# Substitutions in a nanobody against a YCII-related domain protein

The surface that the nanobody covered on its target, a YCII-related domain protein from Gimesia aquarii, centred on a helix with both greasy and polar side chains. A proline-rich loop led into that helix, and a second loop lay alongside it.

Target sequence: MPQFMFIYRGGAPQTPGISPEEMQAHLDRWWGWMNEFIDKGVLEPGNALELRGSVVSGDKVIADGPFVESKEMIGGFSILTAASLEEATEVAKGCPIYEYKGKVEVRPVVDNCGEAAPEDT

Starting nanobody: QVQLQESGGGLVQPGGSLRLSCAASGSTSSIYFTGWYRQAPGKQRELVAAILNNGLGFYADSVKGRFTISRDNAKNTVYLQMNSLKPEDTAVYYCTARLLFSPDQYWGQGTQVTVSS

The two are predicted to dock like this:
Amino acid sequence: MPQFMFIYRGGAPQTPGISPEEMQAHLDRWWGWMNEFIDKGVLEPGNALELRGSVVSGDKVIADGPFVESKEMIGGFSILTAASLEEATEVAKGCPIYEYKGKVEVRPVVDNCGEAAPEDT
Amino acid sequence: QVQLQESGGGLVQPGGSLRLSCAASGSTSSIYFTGWYRQAPGKQRELVAAILNNGLGFYADSVKGRFTISRDNAKNTVYLQMNSLKPEDTAVYYCTARLLFSPDQYWGQGTQVTVSS
Repeated sequence: MPQFMFIYRGGAPQTPGISPEEMQAHLDRWWGWMNEFIDKGVLEPGNALELRGSVVSGDKVIADGPFVESKEMIGGFSILTAASLEEATEVAKGCPIYEYKGKVEVRPVVDNCGEAAPEDT
Repeated sequence: QVQLQESGGGLVQPGGSLRLSCAASGSTSSIYFTGWYRQAPGKQRELVAAILNNGLGFYADSVKGRFTISRDNAKNTVYLQMNSLKPEDTAVYYCTARLLFSPDQYWGQGTQVTVSS
């Protein structure tokens, strides 16, 4: 079955207006949403990304940190197995990221990317 | 796995200040949320402050304006600066940490803060 990358952009609170309890509950909803699909065996556990990083172009490091602005910064990703882009998109609509104005970018993974011809040896 | 070690508790007079430290070790780069709970005798645990990996801090109404949470990424340490302490702040303070995409929550052993004249 095809695979889809969920790319989580933004979605972290940007202002100190919520309680720590609200933030805790938000994290619980994140896990609850992911766990539904992990239990079905169609979602690999997500990979949160550190805020630090570098952008490299040839032999130069051209940025300390993500290449994009902070509100568009990629905070993590997941791999979902689904029958179609439409199905994967419907799964993404349930993500709690939208509570803090984030986005899920859904990208099909090329099935035969990096697949080599069978070795004769 | 993440291990958390609190320090900085003690006895202080009302109006005084303390700084708690929560030093993290292990898989620390995966921590998204670090928080401070407190529990007084006979009371339910209260989450008083938390900080995200982007540096944004959050506070319970009971401590806003008096407590400040911060982090030192080089030392993998989160601090809780507690100013204008009141007897009502007396509790065992626990550091906790969570990863973004995990049910796991890690806890320190706790440090006692006593505010008494």

All structures and binding outcomes here were predicted by computer, and none was measured. Each mutant carried one substitution in the incumbent, the best design up to that point. Numbering runs sequentially along each chain, not by an antibody scheme.

## Gly57 to Arg

The binder's Gly57, in CDR2, only grazed target Pro16. Engineered into the starting design, arginine was predicted to loosen binding greatly. No reliable pose emerged, perhaps because this position needed glycine's small size or backbone freedom.

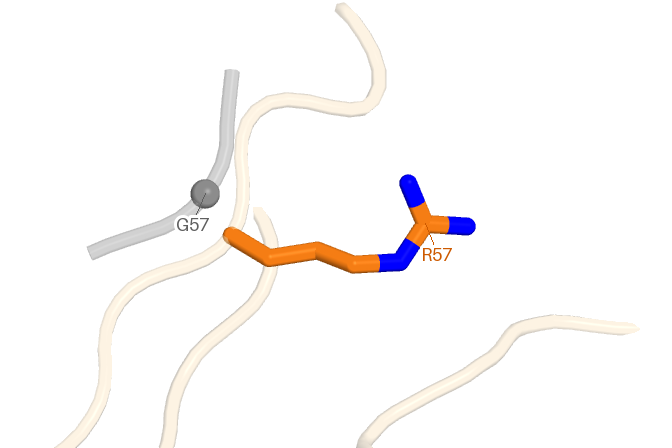
Gly57 to Arg, with the old side chain gray, the new one orange, and no target residue (otherwise blue) near enough to draw. Only one of the repeated predictions is pictured each time, with dashes for its possible hydrogen bonds; the text goes by what most predictions agree on, which may be fewer bonds.

## Gly57 to Thr

Threonine offered a much smaller replacement for the same glycine at the edge of the interface. Predicted binding again got far worse, with no dependable pose. Glycine can adopt backbone angles that branched residues resist, which may have mattered more than size.

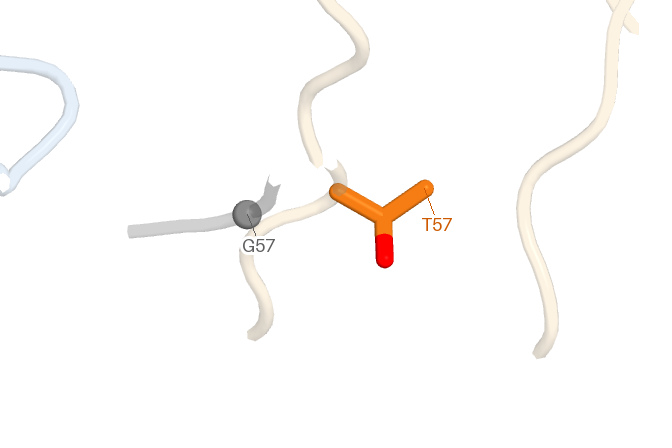
Gly57 to Thr, with no target residue close enough to show.

## Asn54 to Glu

The binder's Asn54, in CDR2, hydrogen-bonded to the backbone of target Pro13. The prediction for glutamate was a large loss in affinity. The complex could not be modelled confidently; a longer, charged side chain was probably a poor stand-in for the amide.

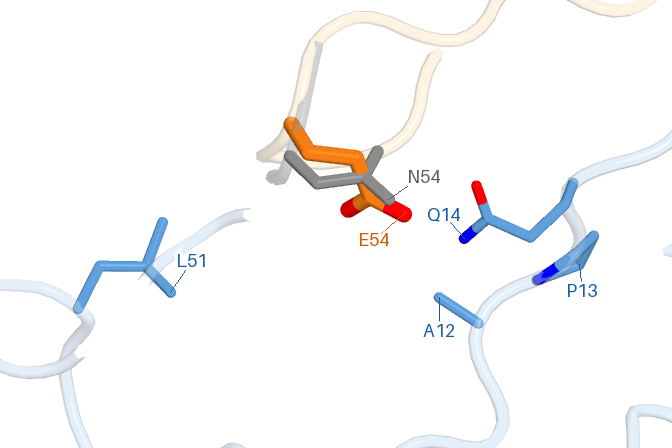
Asn54 to Glu beside target Ala12, Pro13, Gln14 and Leu51.

## Phe58 to Arg

Phe58 of the binder's CDR2 rested against target Pro13, Ile18 and Pro20. The arginine mutant was predicted to bind far more weakly than the incumbent. It found no convincing pose, plausibly because this nonpolar patch could not accommodate a charge.

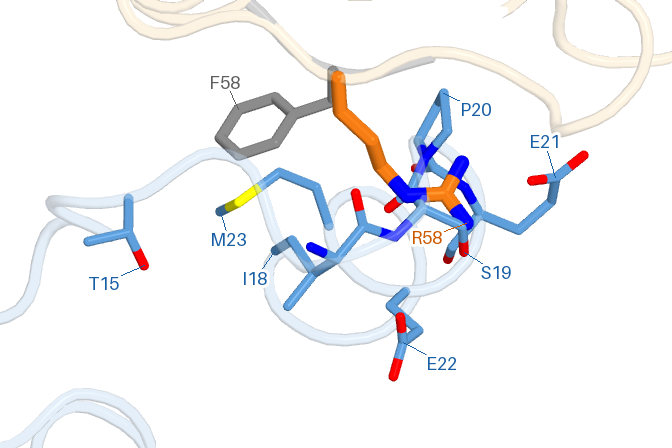
Phe58 to Arg, overlaid on the earlier pose near target Ile18, Pro20 and Met23.

## Leu52 to Val

The binder's Leu52, also in CDR2, bridged target Pro13 and Met23. Introducing valine loosened predicted binding. It kept Met23, which binder Phe58 now touched too, but lost Pro13, suggesting that it was too short to span the gap.

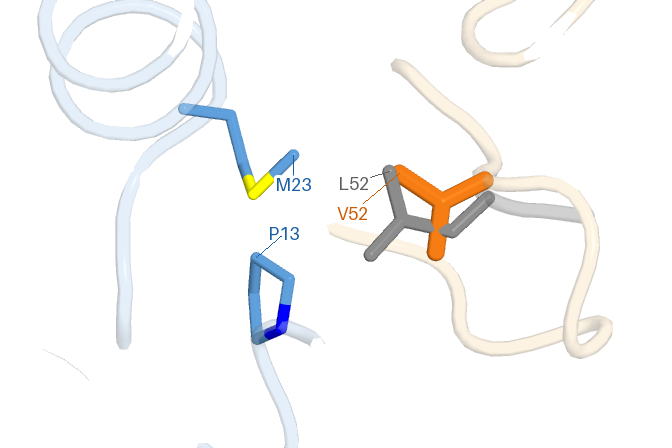
Leu52 to Val with target Pro13 and Met23.

## Leu100 to Lys

In CDR3, the binder's Leu100 lay against target Trp30 and Ala48. With lysine, predicted binding got better, and this mutant became the incumbent.

Lysine kept Trp30 but let go of Ala48. Elsewhere, binder Leu47 gained target Gln24, while binder Asn54 lost its hydrogen bond to target Pro13. Lysine's long stem may have packed while its charge stayed in water, but the contacts did not clearly explain the gain.

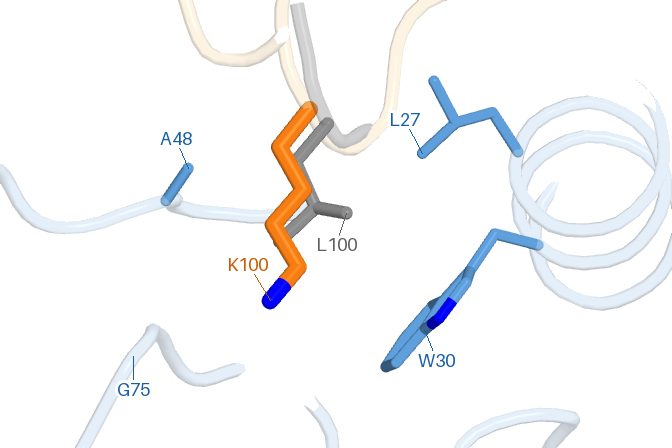
Leu100 to Lys among target Leu27, Trp30, Ala48 and Gly75.

## Thr28 to Ile

The binder's Thr28, in CDR1, had no lasting contact with the target. Isoleucine came out as a probable loss in affinity. It made no stable contact either, so the interface offered no explanation.

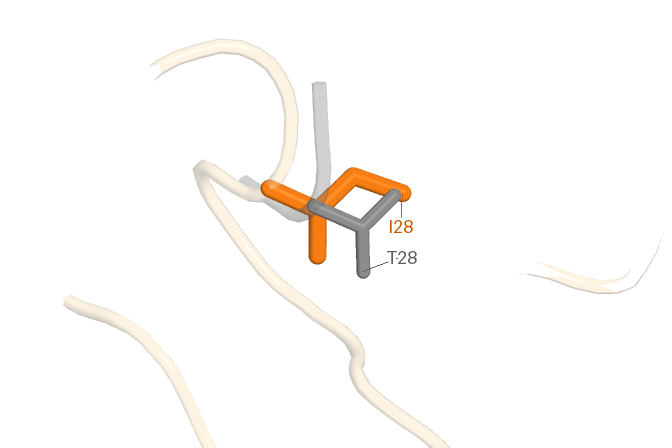
Thr28 to Ile, with no target residue within drawing range.

## Phe58 to Arg, alongside Lys100

The binder's Phe58, still against target Pro13, Ile18 and Pro20, was now changed to arginine in the new incumbent. This mutant was predicted to bind far more weakly. Again no reliable pose formed, consistent with a patch that disfavored charge in either background.

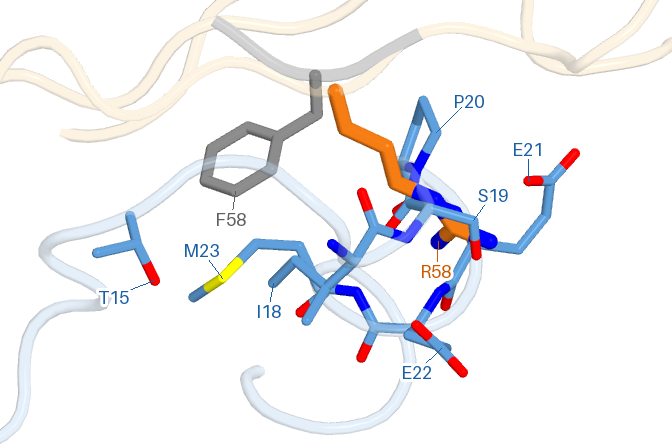
Phe58 to Arg, superposed on the earlier pose by target Ile18, Pro20 and Met23.

## Asn53 to Ile

The binder's Asn53, in CDR2, leaned on target Leu51. Placed in the incumbent, isoleucine sharply loosened predicted binding. It lost Leu51 and merely brushed target Glu50, while binder Leu47 lost target Gln24. Although the original partner was hydrophobic, a branched, greasy side chain apparently did not fit here.

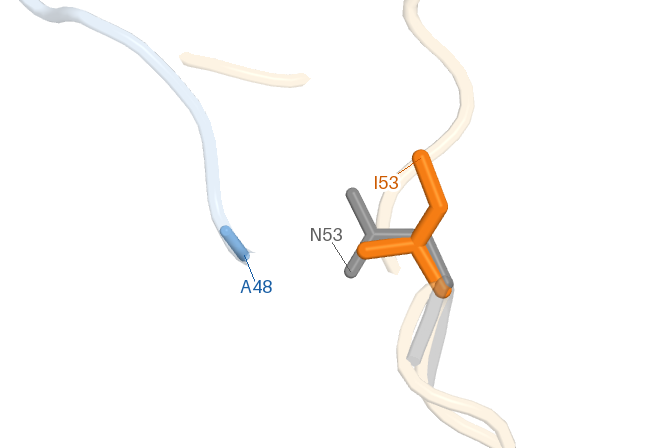
Asn53 to Ile near target Ala48, with the old binder laid onto the new pose.

## Gly57 to Phe

Phenylalanine put an aromatic ring at the binder's Gly57, which had only skimmed target Pro16. Modelled binding got much worse, and no trustworthy pose remained. Charged, polar and aromatic replacements had all fared alike, pointing to a need for glycine itself, probably to shape CDR2.

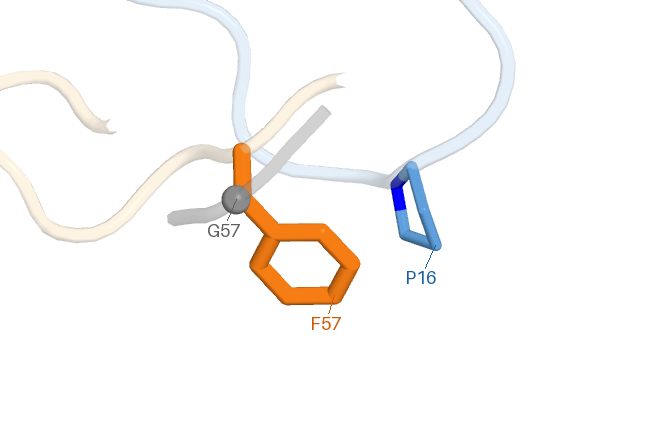
Gly57 to Phe, overlaid on the earlier pose beside target Pro16.

## Asn54 to Ser

By now the binder's Asn54 only lightly touched target Ala12, Pro13, Gln14 and Leu51. Serine meant a likely loss in affinity. It retained just a faint touch on Leu51, and binder Leu47 lost target Gln24. Since glutamate had also scored poorly, asparagine's particular shape may have mattered even without its hydrogen bond.

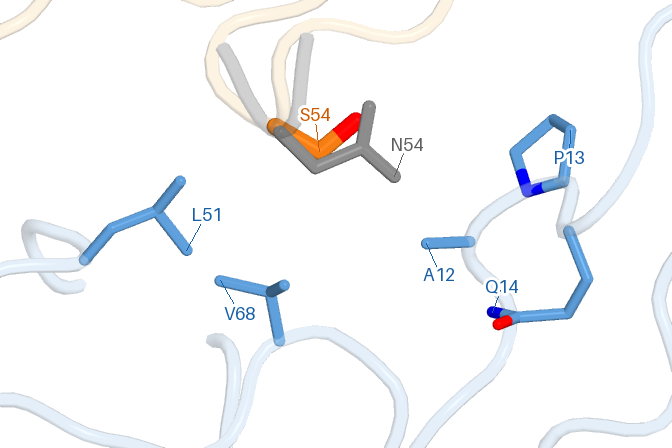
Asn54 to Ser with target Ala12, Pro13, Gln14, Leu51 and Val68.

## Ser29 to Ala

The binder's Ser29, in CDR1, touched target Glu50 and hydrogen-bonded to it. The alanine mutant was predicted to bind about as strongly as the incumbent, which stayed in place. Alanine kept the packing without the bond, and binder Lys100 shifted from target Trp30 to Ala48. The bond seemed to be worth little, as is common where water competes.

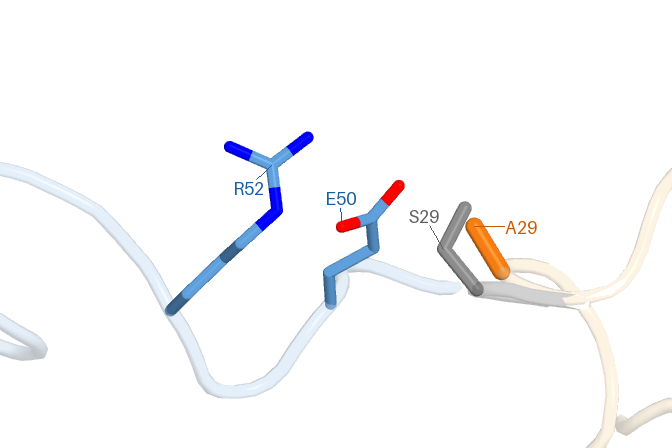
Ser29 to Ala next to target Glu50 and Arg52.

## Arg98 to Lys

The binder's Arg98, in CDR3, hydrogen-bonded to target Gln24, lay along Leu27 and formed a salt bridge with Asp28. Swapping in lysine greatly loosened predicted binding.

The salt bridge survived, and binder Phe58 gained target Met23, but lysine lost Leu27 and touched Gln24 without bonding. Charge alone was evidently not enough: arginine's broad, flat tip can engage several neighbors at once.

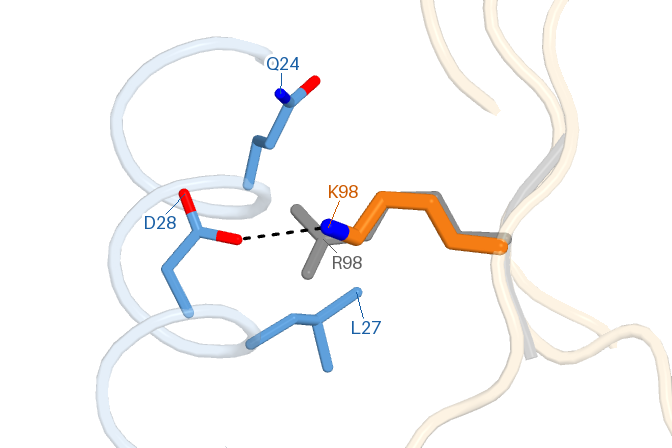
Arg98 to Lys facing target Gln24, Leu27 and Asp28.

## Leu52 to Phe

Phenylalanine enlarged the binder's Leu52, which sat against target Pro13 and Met23. Predicted binding got far worse, leaving no credible pose. Taken with the valine result, this suggested a snug site where valine fell short and a ring was too bulky.

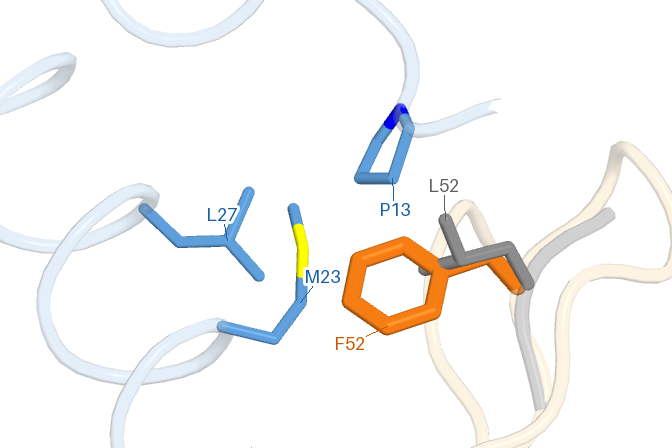
Leu52 to Phe, superposed on the earlier pose with target Pro13, Met23 and Leu27.

## Tyr32 to Pro

The binder's Tyr32, in CDR1, covered Leu27 on the target helix. The forecast for proline was a large loss in affinity. No pose was well supported; removing the aromatic ring was a likely cause, and proline may also have distorted the loop.

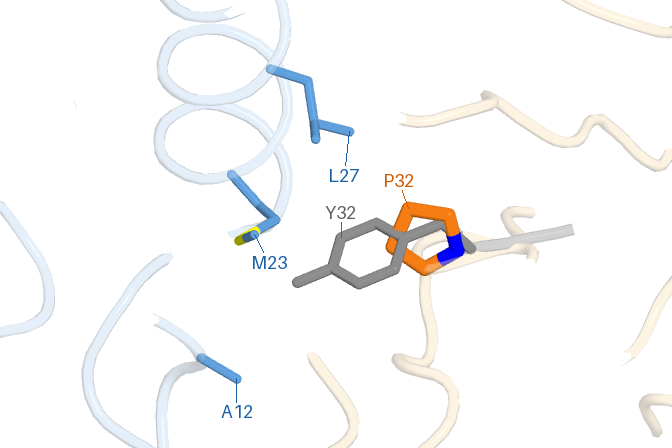
Tyr32 to Pro near target Ala12, Met23 and Leu27.

## Tyr32 to Ser

Serine replaced the same binder tyrosine over target Leu27, without proline's backbone constraint. This mutant was also predicted to bind far more weakly and lacked a reliable pose. The missing ring was the simplest explanation for both results.

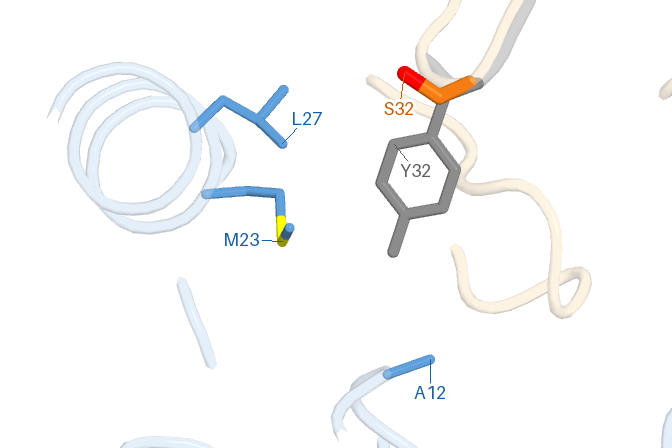
Tyr32 to Ser, overlaid on the earlier pose near target Ala12, Met23 and Leu27.

## Leu56 to Gln

The binder's Leu56, in CDR2, stretched along the target loop from Pro13 to Pro16. Built into the incumbent, glutamine loosened predicted binding.

It traded that packing for a hydrogen bond to the Pro13 backbone. Binder Asn54, Phe58 and Lys100 gained target Leu51, Met23 and Ala48, respectively, while binder Ser29 and Asn53 lost their packing on Glu50 and Leu51. The new bond apparently did not repay the lost nonpolar contact.

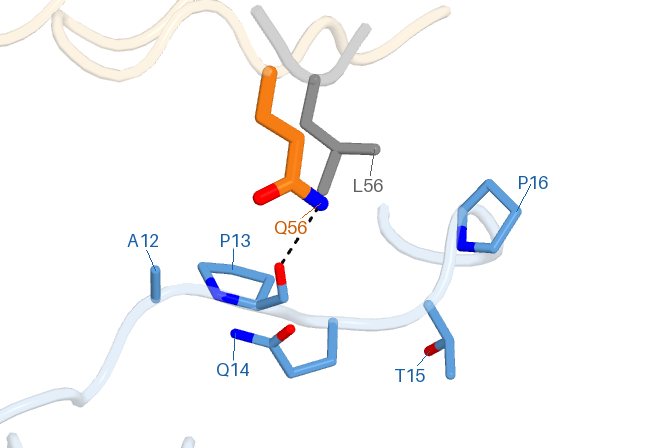
Leu56 to Gln along target Ala12, Pro13, Gln14, Thr15 and Pro16.

## Phe58 to Met

Methionine replaced the binder's Phe58 against target Pro13, Ile18 and Pro20. Predicted binding got better, making this mutant the incumbent.

Methionine kept Ile18 and Pro20 and exchanged Pro13 for Met23. Binder Tyr32 also reached target Met23, and binder Lys100 moved from target Trp30 to Ala48. Flexible but uncharged, unlike arginine, methionine probably followed this nonpolar surface better than a rigid ring.

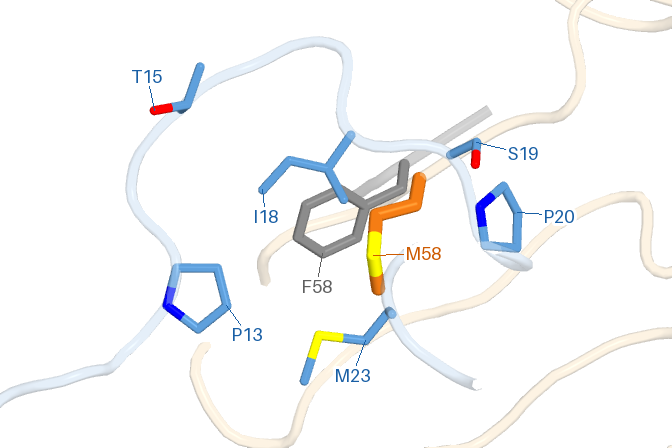
Phe58 to Met among target Pro13, Ile18, Pro20 and Met23.

## Ala50 to Val

The binder's Ala50, in CDR2, was just within reach of target Pro20. Valine brought a probable loss in affinity.

It packed against Pro20, binder Gln105 gained a hydrogen bond to target Gln24, and binder Lys100 returned from target Ala48 to Trp30. However, binder Phe33 lost target Met23 and binder Leu47 lost Gln24. The added bulk may have nudged the helix away from those neighbors.

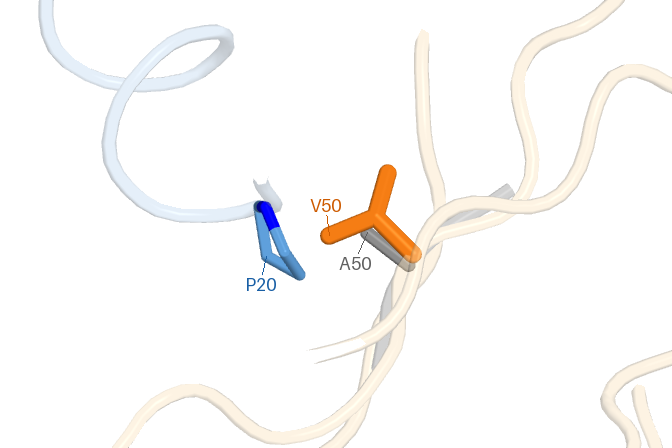
Ala50 to Val beside target Pro20.

## What the target wants from a binder

The best design carried Leu100 to Lys and Phe58 to Met. It had a confidently modelled interface and was predicted to bind far better than the starting nanobody.

Final nanobody: QVQLQESGGGLVQPGGSLRLSCAASGSTSSIYFTGWYRQAPGKQRELVAAILNNGLGMYADSVKGRFTISRDNAKNTVYLQMNSLKPEDTAVYYCTARLKFSPDQYWGQGTQVTVSS

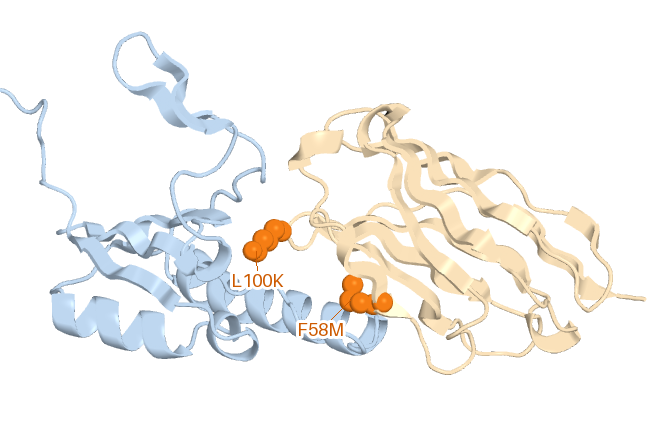
The final complex, with the target pale blue, the binder pale orange and the substituted side chains as orange spheres.

Along the target helix, the predictions favored an aromatic ring at binder position 32, over Met23 and Leu27, and arginine at 98, engaging Gln24, Leu27 and Asp28. The nonpolar patch of target Pro13, Ile18, Pro20 and Met23 suited leucines at binder positions 52 and 56 and methionine at 58. Lysine was preferred to leucine at 100, for uncertain reasons.

Binder Phe101 nestled among target residues including Tyr8, Trp30 and Met34, while binder Phe33, Tyr37, Leu47 and Pro103 lined the helix. These were never varied, so their importance rested on modelled contacts alone.

The predictions also favored keeping binder Gly57, Asn53, Asn54, Ala50 and Thr28 despite their sparse or absent contacts, whereas Ser29 tolerated alanine. They argued against a positive charge at 58, resizing 52, removing the ring at 32, using lysine at 98, or giving up packing at 56 for a hydrogen bond.